# Residue replacements in an antibody Fv against an S1 motif protein

A tyrosine projects from a strand at the binding site, near a patch of phenylalanines bordered by lysines. It belongs to the target, an S1 motif domain-containing protein from Bacteroidales.

Target sequence: MITTMNQQQIYEPKWCYDYWADIERVYPIGSTITCKVTSIKPNYAFFKTKEGLTCFLGKDKISSPWRITNLTQVLSSDIEYECSVSGYNFEKRGLVIALNLNH

Starting antibody Fv: VH: EVQLVESGGGLVQPGGSLRLSCATSGYTDDNYETHWVRQAPGKGLEWVASIDSKNGNTNYNQRFKGRFTISLDKSKRTAYLQMNSLRAEDTAVYYCASVDYTGVEYWGQGTLVTVSS VL: DIQMTQSPSSLSASVGDRVTITCRASQSADWFDLKLLHWYQQKPGKAPKVLISYASNLESGVPSRFSGSGSGTDFTLTISSLQPEDFATYYCQHEDESSTTFGQGTKVEIK

Here is the predicted structure of the unmutated complex.
Amino acid sequence: MITTMNQQQIYEPKWCYDYWADIERVYPIGSTITCKVTSIKPNYAFFKTKEGLTCFLGKDKISSPWRITNLTQVLSSDIEYECSVSGYNFEKRGLVIALNLNH
Amino acid sequence: EVQLVESGGGLVQPGGSLRLSCATSGYTDDNYETHWVRQAPGKGLEWVASIDSKNGNTNYNQRFKGRFTISLDKSKRTAYLQMNSLRAEDTAVYYCASVDYTGVEYWGQGTLVTVSS
Amino acid sequence: DIQMTQSPSSLSASVGDRVTITCRASQSADWFDLKLLHWYQQKPGKAPKVLISYASNLESGVPSRFSGSGSGTDFTLTISSLQPEDFATYYCQHEDESSTTFGQGTKVEIK
Repeated sequence: MITTMNQQQIYEPKWCYDYWADIERVYPIGSTITCKVTSIKPNYAFFKTKEGLTCFLGKDKISSPWRITNLTQVLSSDIEYECSVSGYNFEKRGLVIALNLNH
Repeated sequence: EVQLVESGGGLVQPGGSLRLSCATSGYTDDNYETHWVRQAPGKGLEWVASIDSKNGNTNYNQRFKGRFTISLDKSKRTAYLQMNSLRAEDTAVYYCASVDYTGVEYWGQGTLVTVSS
Repeated sequence: DIQMTQSPSSLSASVGDRVTITCRASQSADWFDLKLLHWYQQKPGKAPKVLISYASNLESGVPSRFSGSGSGTDFTLTISSLQPEDFATYYCQHEDESSTTFGQGTKVEIK
């Protein structure tokens, strides 16, 4: 496993291009993506897309019928989540996401 | 209450190896991380490595690439830091710390490693 | 990869003084509106303890004279009225997906 670089920089399928240059077109605000949890903390969590793109979820970006005080209580690893793109972190080359748990 | 106790520090010659232990008590589940943080005499804190107690995922400070390995014995609730190819610059107090699922941090009192001829 | 640089490296101040310590990150410590920047206090011979989490959240049991502010690459720890027990070294710390980095520390000495 190659672990000496940012995962976005080392994820190179044979048809890969630097889609980060097009990130706002490829992943516009409000679009739906599928991602899996890679790290869960009380106030935030990290996810990855299938392409290896890092996604960040803050606790305040979860829509839920109940109050969420700790993300470890509502998120589960190995589950694919449908999330919406709510922003970008251009410096860290990742997406900021939101999650809707209503239903 | 959660407590962490480091052990295994001592005097070792350059090029030698040493294994540190962090015995953890007081947790009722595996929802915590364990970290090693070191501090050379008169110097600042330097993060070394972490391990997630639930899934075993590890992360390393790249400065120690290939020389240090963190591991966990879940049955003993004890994390280890295997240190190989030790250098004088590795002389430090080594702390273990844990962060539980609520974000609360616990720290041990540290164990001194001295690398000297 | 992120570097954390504190200013000053040391300072000397009187009881009652307002003390300000800065931390500069080589890249943003924020993910959108969440500031992954924390402040620690370490007294001689003791393990560190967290004072402030997420740039501005005062940890339980920490006196209200401590406060934190900032965003992006520039963060500040303030002690509004320095007390004798505040003689310590202070560290900023950033956590990211797979790594943790401390600043080099700021030693506060009381005259």

Binder residues are labelled VH or VL and numbered sequentially along each chain. Every structure and every effect on binding described here comes from computation, not experiment.

Step 1. Replacing VH tyrosine 101 with serine and VL leucine 34 with tyrosine is predicted to benefit binding. In CDR-H3, VH Ser101 keeps the backbone hydrogen bond to target Asn70 and adds one to Thr72. In CDR-L1, VL Leu34 lies against target Tyr44 and Phe56; the longer, polar tyrosine leaves Tyr44 and hydrogen-bonds to target Asp60 and the Lys59 backbone. VL His94 also gains a hydrogen bond to target Lys92. Either replacement could be responsible, and both enter the parent sequence, the best design so far.

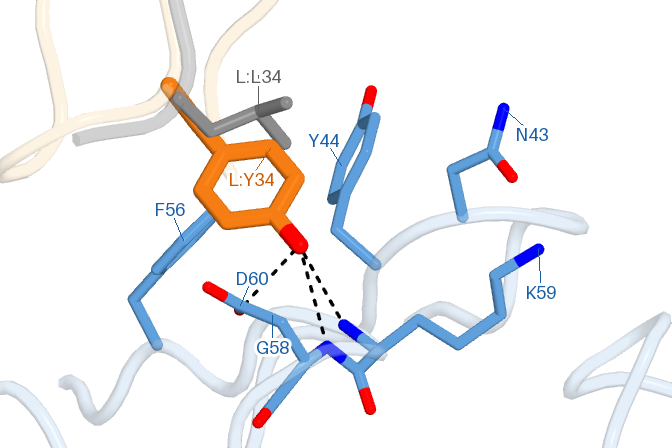
VL leucine 34 to tyrosine, with the old side chain gray, the new one orange, and target residues including Tyr44, Phe56 and Asp60 blue. Only one of the repeated predictions is pictured each time, with dashes for its possible hydrogen bonds; the discussion ignores those that don't recur across predictions.

Step 2. The computed outcome of VH asparagine 31 to aspartate is no real change in binding. Neither side chain at this CDR-H1 position makes lasting contact with the target, so the added charge presumably has no partner. The parent sequence keeps asparagine.

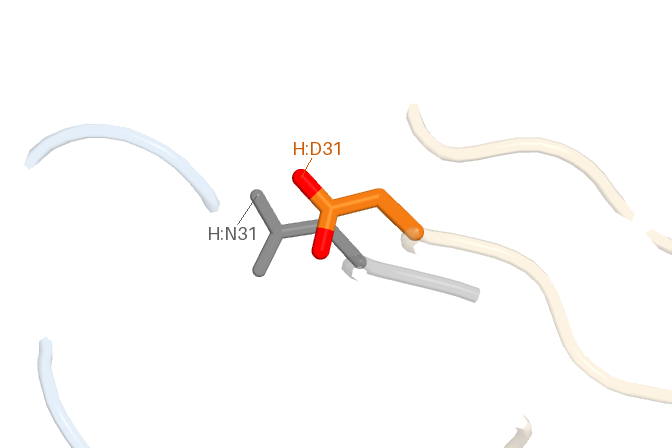
VH asparagine 31 to aspartate, with no target residue near enough to draw.

Step 3. When it comes to VL tryptophan 31 to arginine, predicted binding gets much worse. This CDR-L1 tryptophan nestles among target Phe46, Thr54, Phe56, Asn89, Lys92, Gly94 and Val96. With arginine, the complex cannot be modelled reliably. A flexible cation is probably a poor substitute for a broad ring on an aromatic surface beside a lysine. Tryptophan stays.

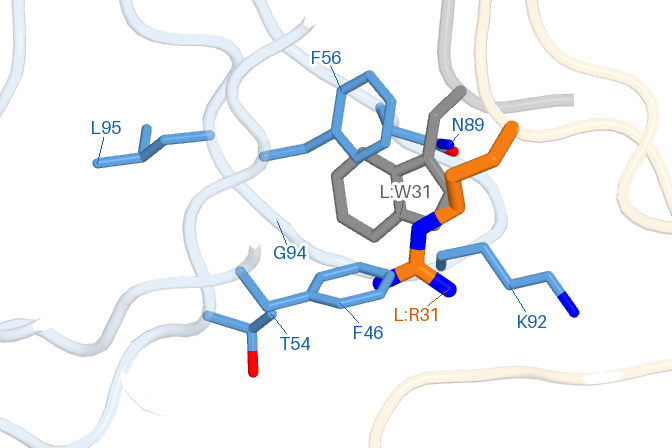
VL tryptophan 31 to arginine, among target residues including Phe46, Phe56 and Lys92.

Step 4. Per the model, VL aspartate 96 to phenylalanine probably lowers affinity sharply. In CDR-L3, the aspartate rests against target Lys92 and forms a salt bridge with it. The variant has no dependable placement on the target, so we can only infer that lost charge or added bulk is to blame. It is dropped.

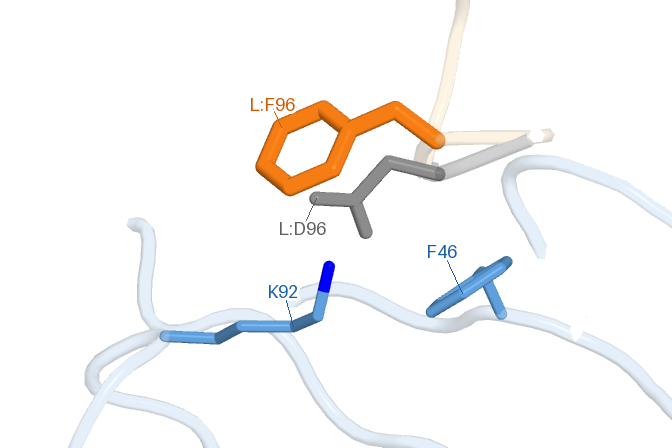
VL aspartate 96 to phenylalanine, beside target Phe46 and Lys92.

Step 5. With VL aspartate 96 to isoleucine, the modelled interaction loses much of its strength against the parent sequence. Again no trustworthy arrangement emerges. Isoleucine is smaller than phenylalanine, which suggests that the shared problem is a hydrophobic group replacing the carboxylate beside target Lys92. Aspartate remains.

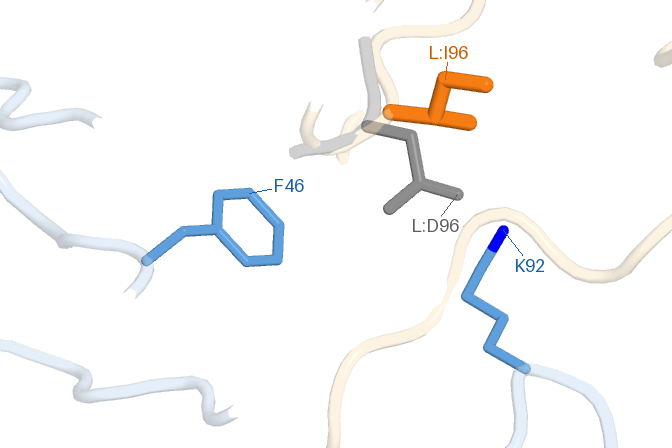
VL aspartate 96 to isoleucine, beside target Phe46 and Lys92.

Step 6. Applied to this binder, VL glutamate 97 to aspartate is predicted to be beneficial. The shorter CDR-L3 acid gives up target Thr38 but keeps the salt bridge to Lys48, the hydrogen bond to Thr54 and the packing against Phe46. The contacts alone do not explain the gain, though a shorter side chain may have less freedom to lose on binding. VL Asp97 is carried forward.

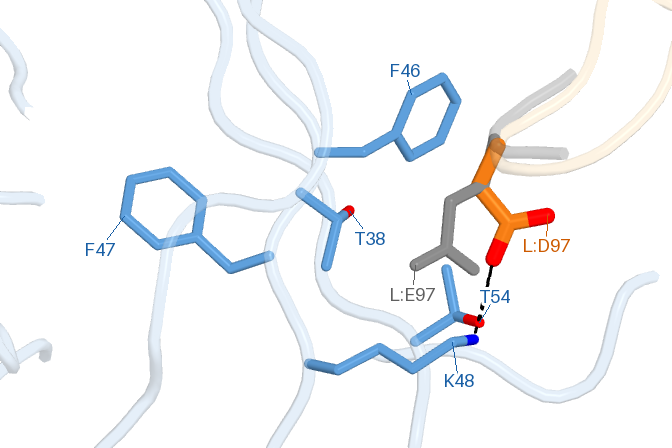
VL glutamate 97 to aspartate, near target Thr38, Phe46, Lys48 and Thr54.

Step 7. The outcome of VH lysine 54 to arginine with VL tyrosine 34 to isoleucine is a predicted gain in binding. In CDR-H2, arginine grazes target Ile40 and Thr72, where lysine has no stable contact. VL Ile34 gives up the hydrogen bonds to target Lys59 and Asp60 and settles against Tyr44 and Phe56, a plausible match of hydrocarbon to aromatic rings. Nearby, VL Phe32 gains contact with target Val96, and VL Tyr54 hydrogen-bonds to target Asn43. The credit cannot be divided, and both replacements join the parent sequence.

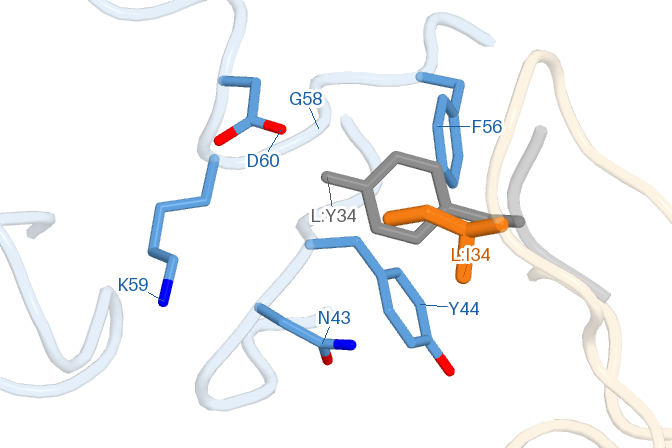
VL tyrosine 34 to isoleucine, near target Asn43, Tyr44, Phe56 and Asp60.

Step 8. Now, with VL glutamine 27 to arginine, predicted binding gets worse. The CDR-L1 glutamine hydrogen-bonds to target Lys92, whereas arginine puts a positive charge beside that lysine and probably repels it. The bond from VL Tyr54 to target Asn43 also disappears. Glutamine is retained.

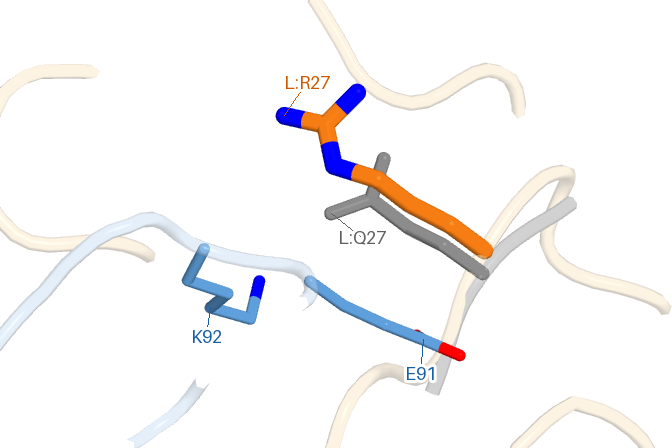
VL glutamine 27 to arginine, beside target Glu91 and Lys92.

Step 9. Per the model, VL aspartate 33 to asparagine probably does not alter affinity. This CDR-L1 aspartate sits near the like charge of target Asp60, and the neutral amide hydrogen-bonds to it instead. That looks attractive, but VL Tyr54 loses its bond to target Asn43, perhaps offsetting any benefit. The parent sequence is unchanged.

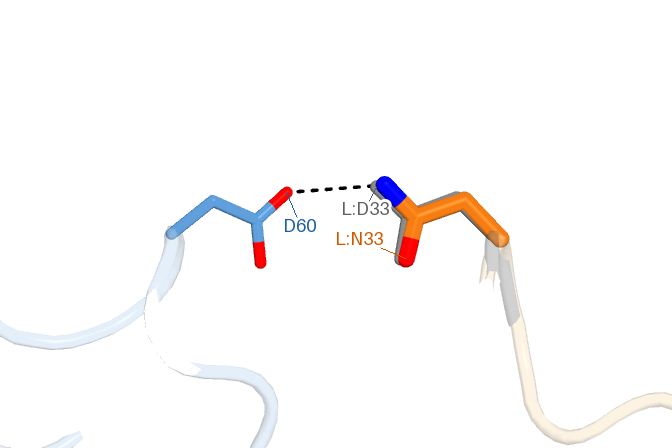
VL aspartate 33 to asparagine, beside target Asp60.

Step 10. The interaction made by the VL leucine 36 to alanine variant is predicted to be far weaker. The CDR-L1 leucine leans on target Tyr44, while alanine only brushes target Met5 as the binder shifts. VH Glu33 and VH His35 pick up contacts near the target's N terminus, but VL Gln27, VL Ser28 and VH Asn55 let go of target Lys92, Glu91 and Ser77, respectively. Leucine seems to help seat the whole binder, and it stays.

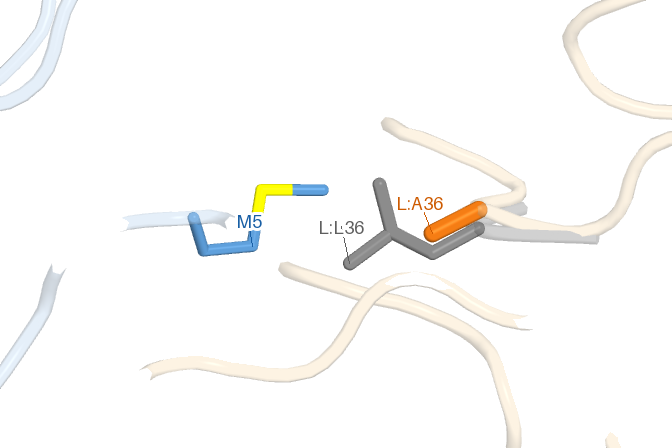
VL leucine 36 to alanine near target Met5, with the old binder superimposed on the new pose.

Step 11. Applied here, VH asparagine 57 to tyrosine is predicted to be neutral for binding. The larger CDR-H2 side chain turns a glancing contact with target Thr38 into real packing, while the bond from VL Tyr54 to target Asn43 is lost. Extra contact at this spot apparently brings little net benefit, and the replacement is not kept.

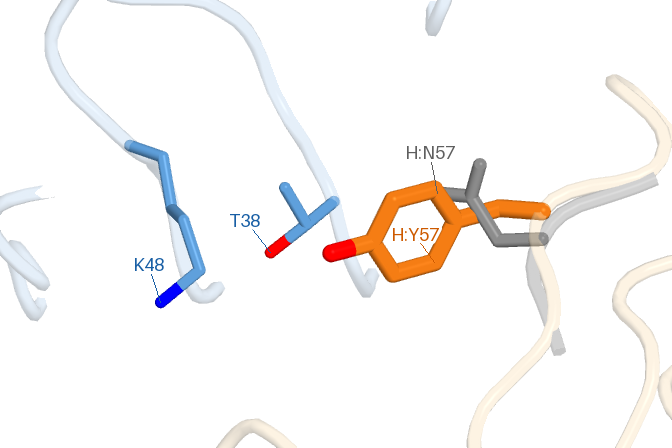
VH asparagine 57 to tyrosine, near target Thr38 and Lys48.

Step 12. The computed outcome of VL leucine 36 to valine is a large loss of binding. No reliable complex is obtained. Valine is hydrophobic but shorter than leucine, and it branches nearer the backbone. Taken with alanine, this suggests that the position needs enough reach to meet target Tyr44. The parent sequence keeps leucine.

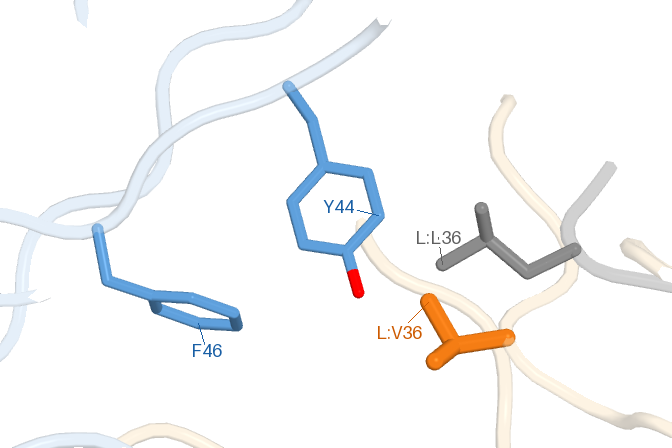
VL leucine 36 to valine, beside target Tyr44 and Phe46.

Step 13. When it comes to VL phenylalanine 32 to methionine with VL tyrosine 54 to serine, predicted binding stays about where it was. In CDR-L1, methionine holds target Val96 but leaves Lys61; in CDR-L2, serine loses target Asn43 and Tyr44. VH Arg54 settles onto target Ile40, while VL Gln27 and VL Asp96 disengage from target Lys92. The contacts do not explain why these losses are tolerated, and they caution against blaming steps 4 and 5 on the salt bridge alone. Neither replacement is kept.

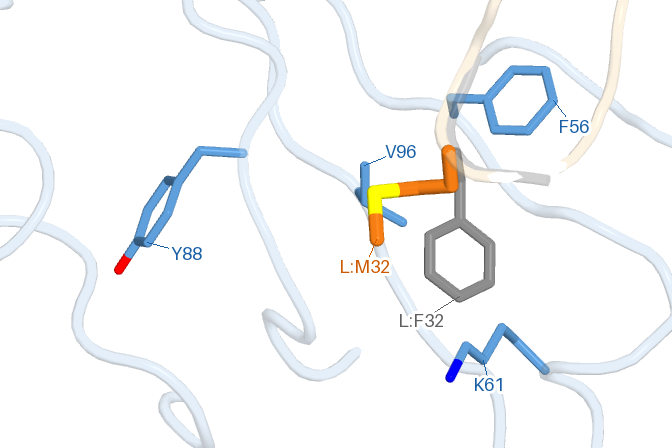
VL phenylalanine 32 to methionine, near target Phe56, Lys61, Tyr88 and Val96.

Step 14. Per the model, VH serine 101 to proline with VL aspartate 30 to leucine probably lowers affinity. Proline, which has no backbone amide hydrogen, keeps the bond to target Asn70 but loses the one to Thr72. In CDR-L1, VL Leu30 preserves the backbone bond to target Asn89. VL Tyr54 also loses its bond to target Asn43. Proline is the likelier cause, though it is not tested alone, and both replacements are dropped.

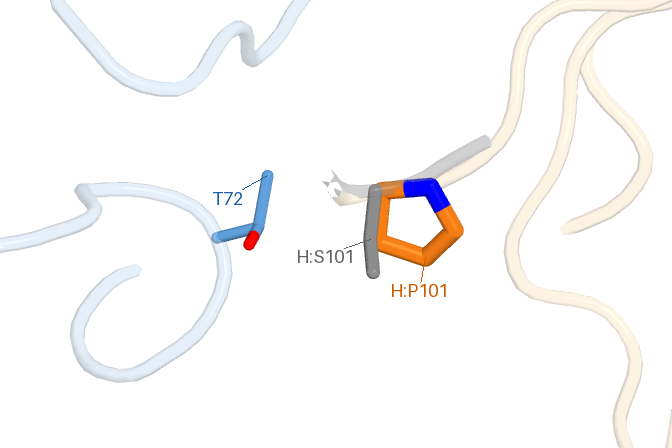
VH serine 101 to proline, beside target Thr72.

Step 15. With VL phenylalanine 32 to alanine, the modelled interaction gains strength over the parent sequence. The ring touches target Lys61 and Val96, whereas the methyl group lies against Phe56 and Val96. A small side chain may let CDR-L1 fit the hydrophobic surface more closely. VL Ala32 is carried forward.

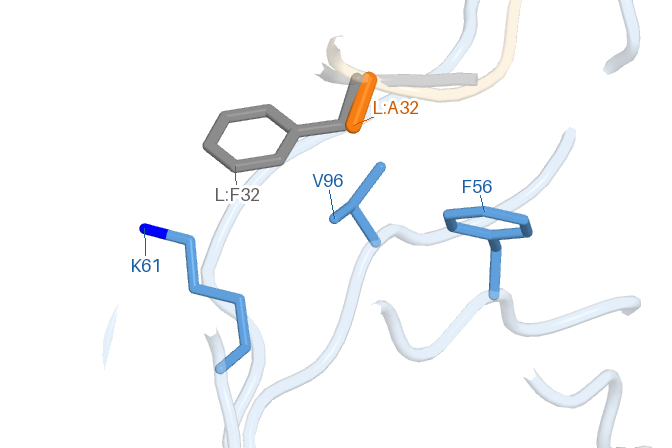
VL phenylalanine 32 to alanine, near target Phe56, Lys61 and Val96.

Step 16. Applied together, VH serine 50 to arginine and VL aspartate 30 to leucine are predicted to be neutral for binding. In CDR-H2, serine has no lasting target contact, while arginine reaches far enough to hydrogen-bond to the backbone of target Thr38. VL Leu30 again keeps the backbone bond to target Asn89. The added bond brings no evident net gain, and the parent sequence stands.

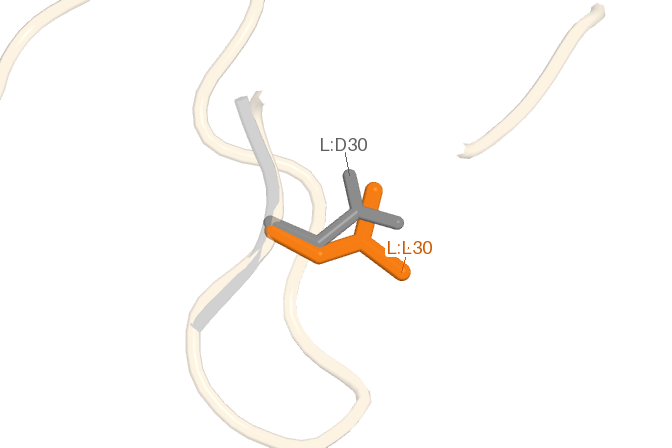
VL aspartate 30 to leucine, with no target residue near enough to draw.

The best design comes from step 15 and is predicted to bind far better than the start, with a confidently modelled interface. It carries VH Arg54, VH Ser101, VL Ala32, VL Ile34 and VL Asp97.

Final design: VH: EVQLVESGGGLVQPGGSLRLSCATSGYTDDNYETHWVRQAPGKGLEWVASIDSRNGNTNYNQRFKGRFTISLDKSKRTAYLQMNSLRAEDTAVYYCASVDSTGVEYWGQGTLVTVSS VL: DIQMTQSPSSLSASVGDRVTITCRASQSADWADIKLLHWYQQKPGKAPKVLISYASNLESGVPSRFSGSGSGTDFTLTISSLQPEDFATYYCQHEDDSSTTFGQGTKVEIK

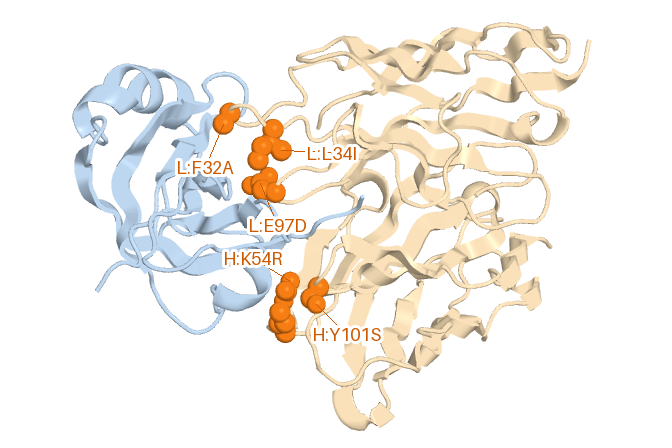
The final complex, with the target pale blue, the binder pale orange, and side chains that differ from the start as orange spheres.

The predictions favor a binder that covers the target's aromatic strands with CDR-L1. That means a broad tryptophan at VL 31 against target Phe46 and Phe56, a leucine at VL 36 reaching target Tyr44, and a small alanine at VL 32. Around this patch, they favor short acids at VL 96 and VL 97, facing target Lys92 and Lys48. VL Ile34, VH Arg54 and VH Ser101 also suit the modelled interface, though each is supported only as part of a pair of replacements.

They disfavor arginine at VL 27 or VL 31 near target Lys92, hydrophobic residues at VL 96, shorter side chains at VL 36 and, less certainly, proline at VH 101, where the backbone hydrogen-bonds to the target.